# Substitutions in a minibinder against human SETD9

A phenylalanine on a helix of human SET domain-containing protein 9 (SETD9) stood at the centre of the site examined here, surrounded by side chains from an 84-residue minibinder. All structures and binding outcomes described below were computed, and none was measured in an assay.

Target sequence: MPGRLLRGLWQRWRRYKYRFVPWIALNLSHNPRTLRYVPEESKDKVISDEDVLGTLLKVFQALFLNDFNKQSEILSMLPESVKSKYQDLLAVEHQGVKLLENRHQQQSTFKPEEILYKTLGFSVAQATSSLISAGKGVFVTKGLVPKGAVVSMYPGTVYQKYEPIFFQSIGNPFIFRCLDGVLIDGNDKGISKVVYRSCNGRDRLGPLKMSDSTWLTSEIHNPLAVGQYVNNCSNDRAANVCYQEFDVPAVFPIELKQYLPNIAYSYDKQSPLRCVVLVALRDINQGEELFSNYYTIVS

Starting binder sequence: SKVRVTIEGSDPEKVREIVDRAVEIAEELGGEVVIEIRLYGDKITVYIVVEGLSEEDAKRLAEEIRKIAEELGVKVEVKIKPEK

That residue, target Phe167, met Pro12, Val15 and Arg16 of the binder's first helix, Ile37 of its second strand, and Ile44 and Val46 of its third. Binder Val19, Val23, Val33 and Ile35 covered a second hydrophobic patch, formed by target Ile191, Val194 and Val195. Each candidate was built from and compared with the template, meaning the best design up to that point.

## S10M+P12M+R16M+I35S+G41D

Judged against the starting template, this candidate's predicted hold on the target was looser. It could not be placed reliably, so its contacts were unknown. Binder Pro12 and Arg16 had flanked target Phe167, and binder Ile35 had rested against target Val194 and Val195. A small, polar serine probably suited those valines poorly, but its effect could not be separated from the rest.

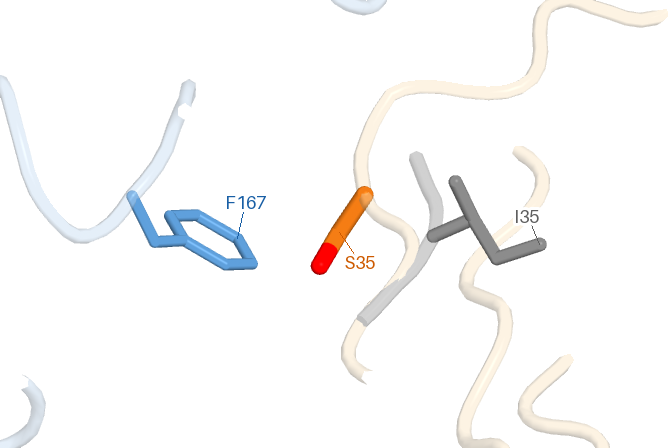
I35S near target Phe167, with the old binder laid onto the new pose, the old side chain in gray, the new one in orange and the target in blue. Only one of the repeated predictions is pictured each time, with dashes for its possible hydrogen bonds; some don't hold up in repeat predictions, and the text doesn't count them.

## E36R+R38E+L39Y+Y40E+T45K

This candidate was predicted to be a far better binder than the template, and replaced it. On the binder's second strand, Leu39 had touched target Phe166, whereas Tyr39 reached target Tyr18 and Pro164, whose rings can pair well with an aromatic side chain. Binder positions 38, 40 and 45 made no lasting contact before or after, and the new Arg36 lay near the like charge of target Arg202. The contacts did not readily explain so large a gain, and no single substitution could be credited.

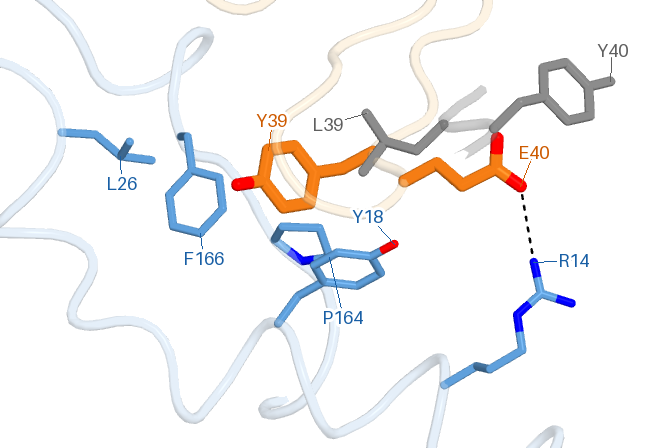
L39Y and Y40E with target Arg14, Tyr18, Leu26, Pro164 and Phe166.

## Y39V+G41V

Under Y39V+G41V, the modelled interface became weaker, and the template was kept. Binder Val39 retained target Pro164 but exchanged Tyr18 for Arg19. In the adjoining loop, Gly41 had only grazed target Tyr18, while Val41 met target Phe20 and formed a backbone hydrogen bond to Arg19. The pose shifted, however, and binder Arg16 lost its hydrogen bonds to the target backbone as binder Val19 left target Ile191. The new peripheral contacts may have come at the expense of central ones.

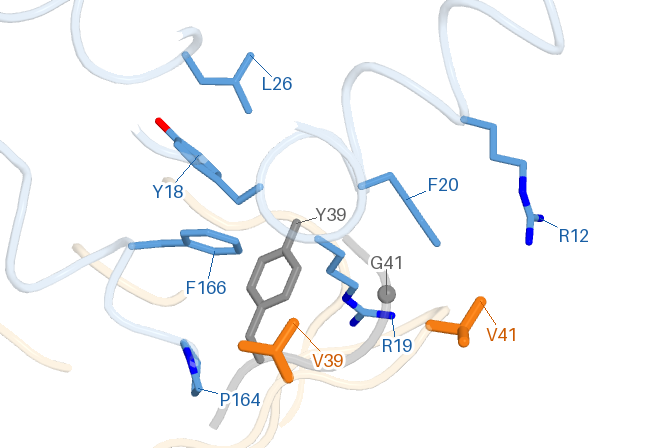
Y39V and G41V with target residues including Tyr18, Arg19, Phe20 and Pro164.

## V15I+I44W

With V15I+I44W in place, the binder was expected to bind worse, and the candidate was dropped. Binder Ile15 reached target Phe167, which Val15 had not steadily touched in this template, and Trp44 extended the third strand's coverage from target Phe167 to Pro164 and Phe166. The salt bridge from binder Glu27 to target Arg197 disappeared. That loss may have mattered, but the otherwise richer contacts did not explain the decline.

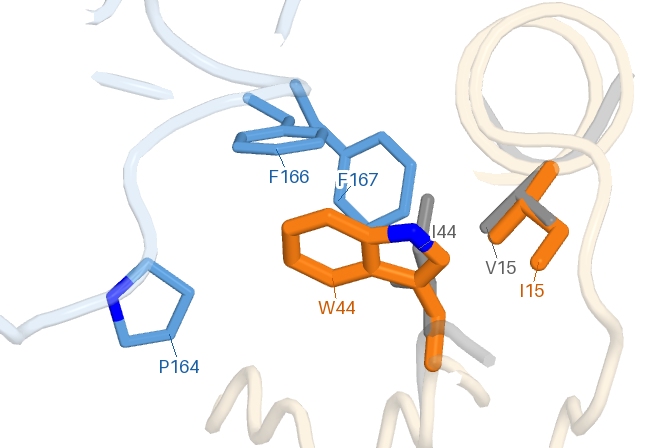
I44W and V15I with target Pro164, Phe166 and Phe167.

## E13W+V23I+I44W

Relative to the template, the computed hold was far firmer, and all three substitutions were carried forward. Binder Glu13 had hydrogen-bonded to target Asn31; Trp13 instead lay against target Leu26, Phe166 and Ile170. Further along the helix, Ile23 engaged target Ile191 and Val194, where the shorter valine had only brushed Val194. Binder Trp44 added target Tyr18, Pro164 and Phe166 to the existing Phe167 contact. Greater burial of hydrophobic surface was a plausible cause, although the preceding candidate showed that Trp44 did not guarantee a gain.

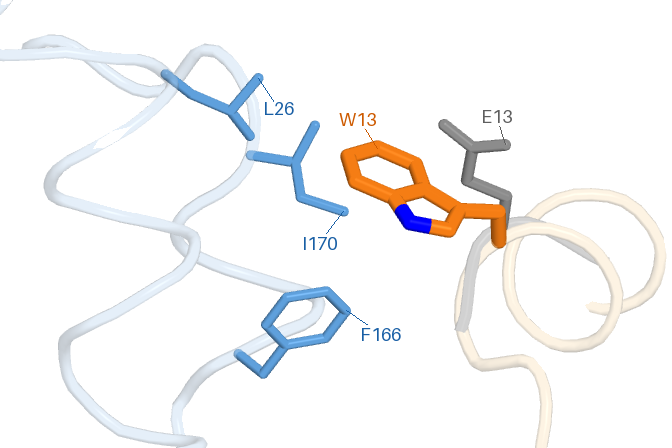
E13W with target Leu26, Phe166 and Ile170, the old binder laid onto the new pose.

## I23Y+W44L

The I23Y+W44L candidate was predicted to be a far worse binder than the template, which stayed in place. Binder Tyr23 kept target Val194 but lost Ile191, and binder Leu44 retained only target Phe167. The binder also lost Pro12's contacts with target Phe166 and Phe167. A long, polar-tipped ring may have fitted the aliphatic patch less well than isoleucine, but this pair alone could not apportion the loss.

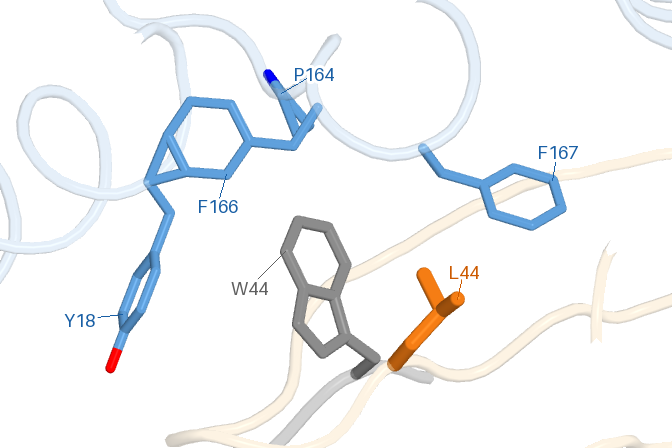
W44L with target Tyr18, Pro164, Phe166 and Phe167.

## V34Y+Y39L

Under V34Y+Y39L, the modelled interface became neither clearly stronger nor weaker, and the template stood. On the second strand, binder Tyr34 lay along target Arg197 and Ser198, where valine had scarcely reached Ser198. Binder Leu39 only skimmed target Arg15 and Tyr18, replacing tyrosine's fuller contact with Tyr18, and binder Arg36 lost target Tyr265. These changes may have offset one another, or each may have mattered little.

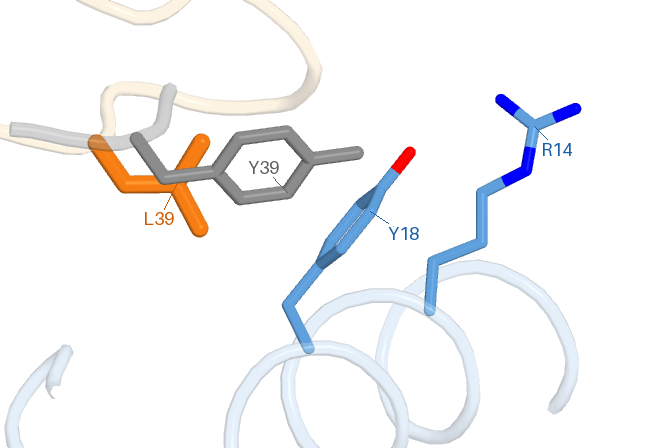
Y39L with target Arg14 and Tyr18.

## V34Y+R36E

With V34Y+R36E in place, predicted binding was about the same, and neither substitution was adopted. Binder Tyr34 again met target Arg197 and Ser198. Glu36 removed the binder's like charge near target Arg202 but formed no steady contact itself, and the hydrogen bonds from binder Arg36 and Ile37 to target Tyr265 were lost. Any electrostatic relief was perhaps cancelled by those losses.

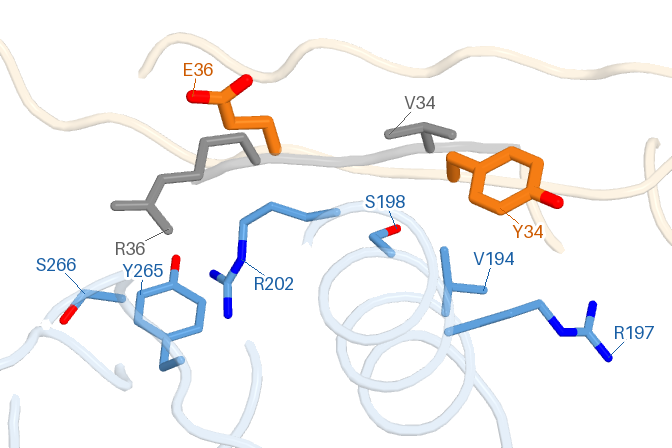
V34Y and R36E with target residues including Arg197, Ser198, Arg202 and Tyr265.

## W13L+V15I+V34Y

Judged against the template, this candidate's predicted hold was firmer, and it became the new template. Binder Leu13 gave up tryptophan's broad contacts for a glancing one with target Ile170. Binder Ile15 kept target Phe167 with a larger side chain, and Tyr34 rested more fully on target Ser198. Elsewhere, binder Arg16 gained target Ile191, while Arg36 left both target Tyr265 and the like-charged Arg202. The combination may have seated the binder better, but the cause remained uncertain, since earlier candidates carrying V15I or V34Y had brought no gain.

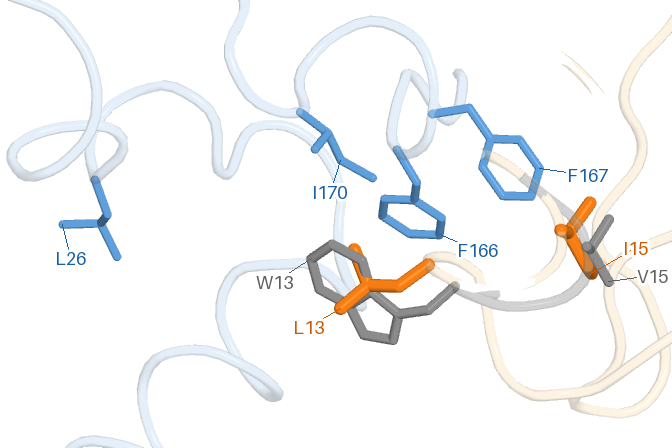
W13L and V15I with target Leu26, Phe166, Phe167 and Ile170.

## R36M+K43R

The R36M+K43R candidate was computed to be about as good a binder as the template, which was retained. Neither strand position touched the target consistently before or after substitution. This probably explained why removing one positive charge and conserving the other made little difference.

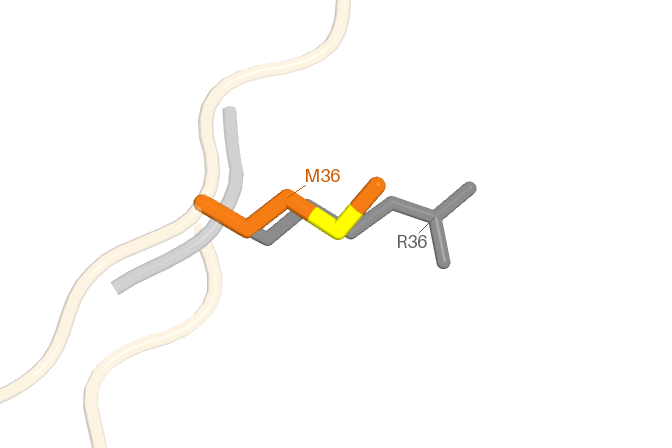
R36M, with no target residue close enough to be drawn.

## V19I+Y39L

Under V19I+Y39L, the predicted strength of the interface was essentially unchanged, and the template remained. Binder Ile19 contacted target Ile191 just as valine had, suggesting that either branched side chain sufficed there. Binder Leu39 met target Tyr18, replacing tyrosine's marginal contact with target Arg19.

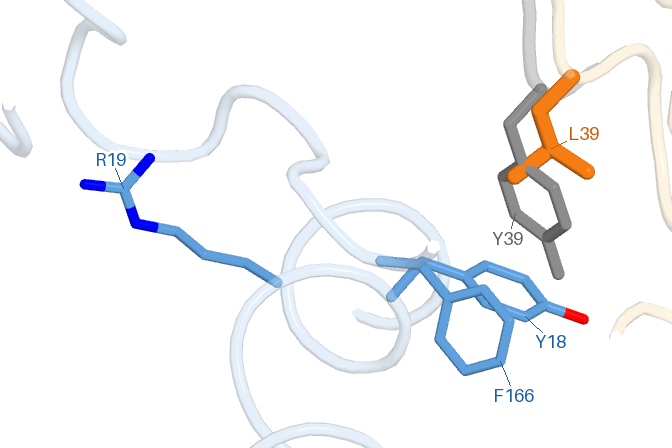
Y39L with target Tyr18, Arg19 and Phe166.

## W44L

With W44L alone, the binder was expected to bind about equally well, and tryptophan was kept. Binder Leu44 preserved the contact with target Phe167 but lost Pro164 and Phe166, while binder Leu13 picked up target Phe166, possibly in compensation. This pointed towards Tyr23 as the liability in I23Y+W44L, although the template had changed in between.

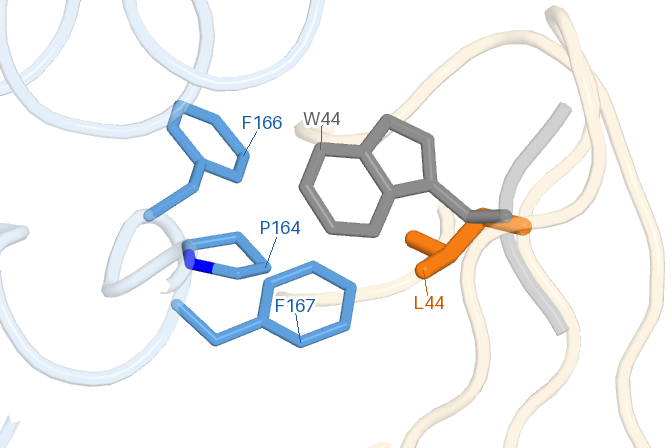
W44L with target Pro164, Phe166 and Phe167.

## Y39L

Compared with the template, the Y39L candidate's modelled hold was neither firmer nor looser, so it was not carried forward. Binder Leu39 met target Trp23 instead of brushing Arg19. The shifting partners of this position suggested a loosely defined edge of the interface, where tyrosine was dispensable in this template.

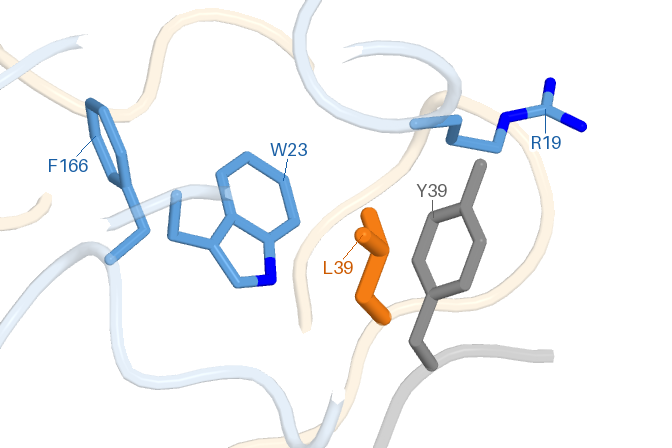
Y39L with target Arg19, Trp23 and Phe166.

## E38R+Y39L

The E38R+Y39L candidate was predicted to bind about as well as the template, and did not displace it. Binder position 38 had no steady target partner with either charge, which probably made the reversal tolerable. Binder Leu39 this time settled against target Tyr18, in place of tyrosine's faint contact with target Arg19.

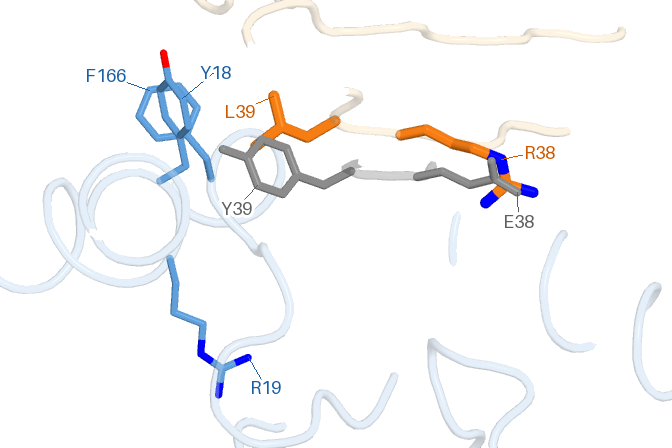
Y39L and E38R with target Tyr18, Arg19 and Phe166.

## The resulting design

The best design overall was the W13L+V15I+V34Y candidate, which differed from the start by E13L+V15I+V23I+V34Y+E36R+R38E+L39Y+Y40E+I44W+T45K. It was predicted to bind far better than the starting design, and its interface was modelled with confidence.

Final binder sequence: SKVRVTIEGSDPLKIREIVDRAIEIAEELGGEVYIRIEYEGDKWKVYIVVEGLSEEDAKRLAEEIRKIAEELGVKVEVKIKPEK

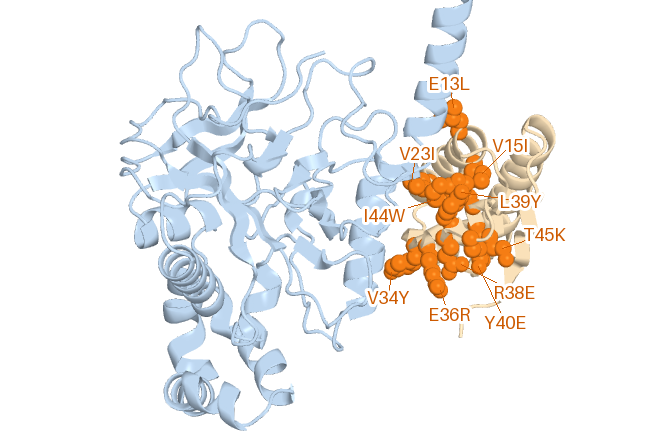
The whole final complex, with the target in pale blue, the binder in pale orange and the side chains that differ from the start as orange spheres.

## What the predictions favored

The predictions favored hydrophobic coverage of both target patches. Target Phe167 was enclosed by binder Pro12, Ile15, Arg16, Ile37, Trp44 and Val46, with leucine an acceptable alternative at position 44 in the final template. Target Ile191, Val194 and Val195 were matched by branched aliphatic side chains at binder positions 19, 23, 33 and 35, with binder Tyr34 alongside on target Ser198. Hydrogen bonds linked binder Arg16 to the backbone of target Phe167 and Ile170, and the backbone of binder Ile35 and Ile37 to target Ser198 and Tyr265, respectively.

Binder positions 36 and 38 tolerated changes of charge, and position 39 accepted tyrosine or leucine. The substitutions to avoid were seen only in combinations, so the advice remained tentative. The predictions favored keeping the binder's Pro12, Arg16 and loop Gly41, and avoiding valine at position 39, serine at position 35 and a bulky tyrosine at position 23.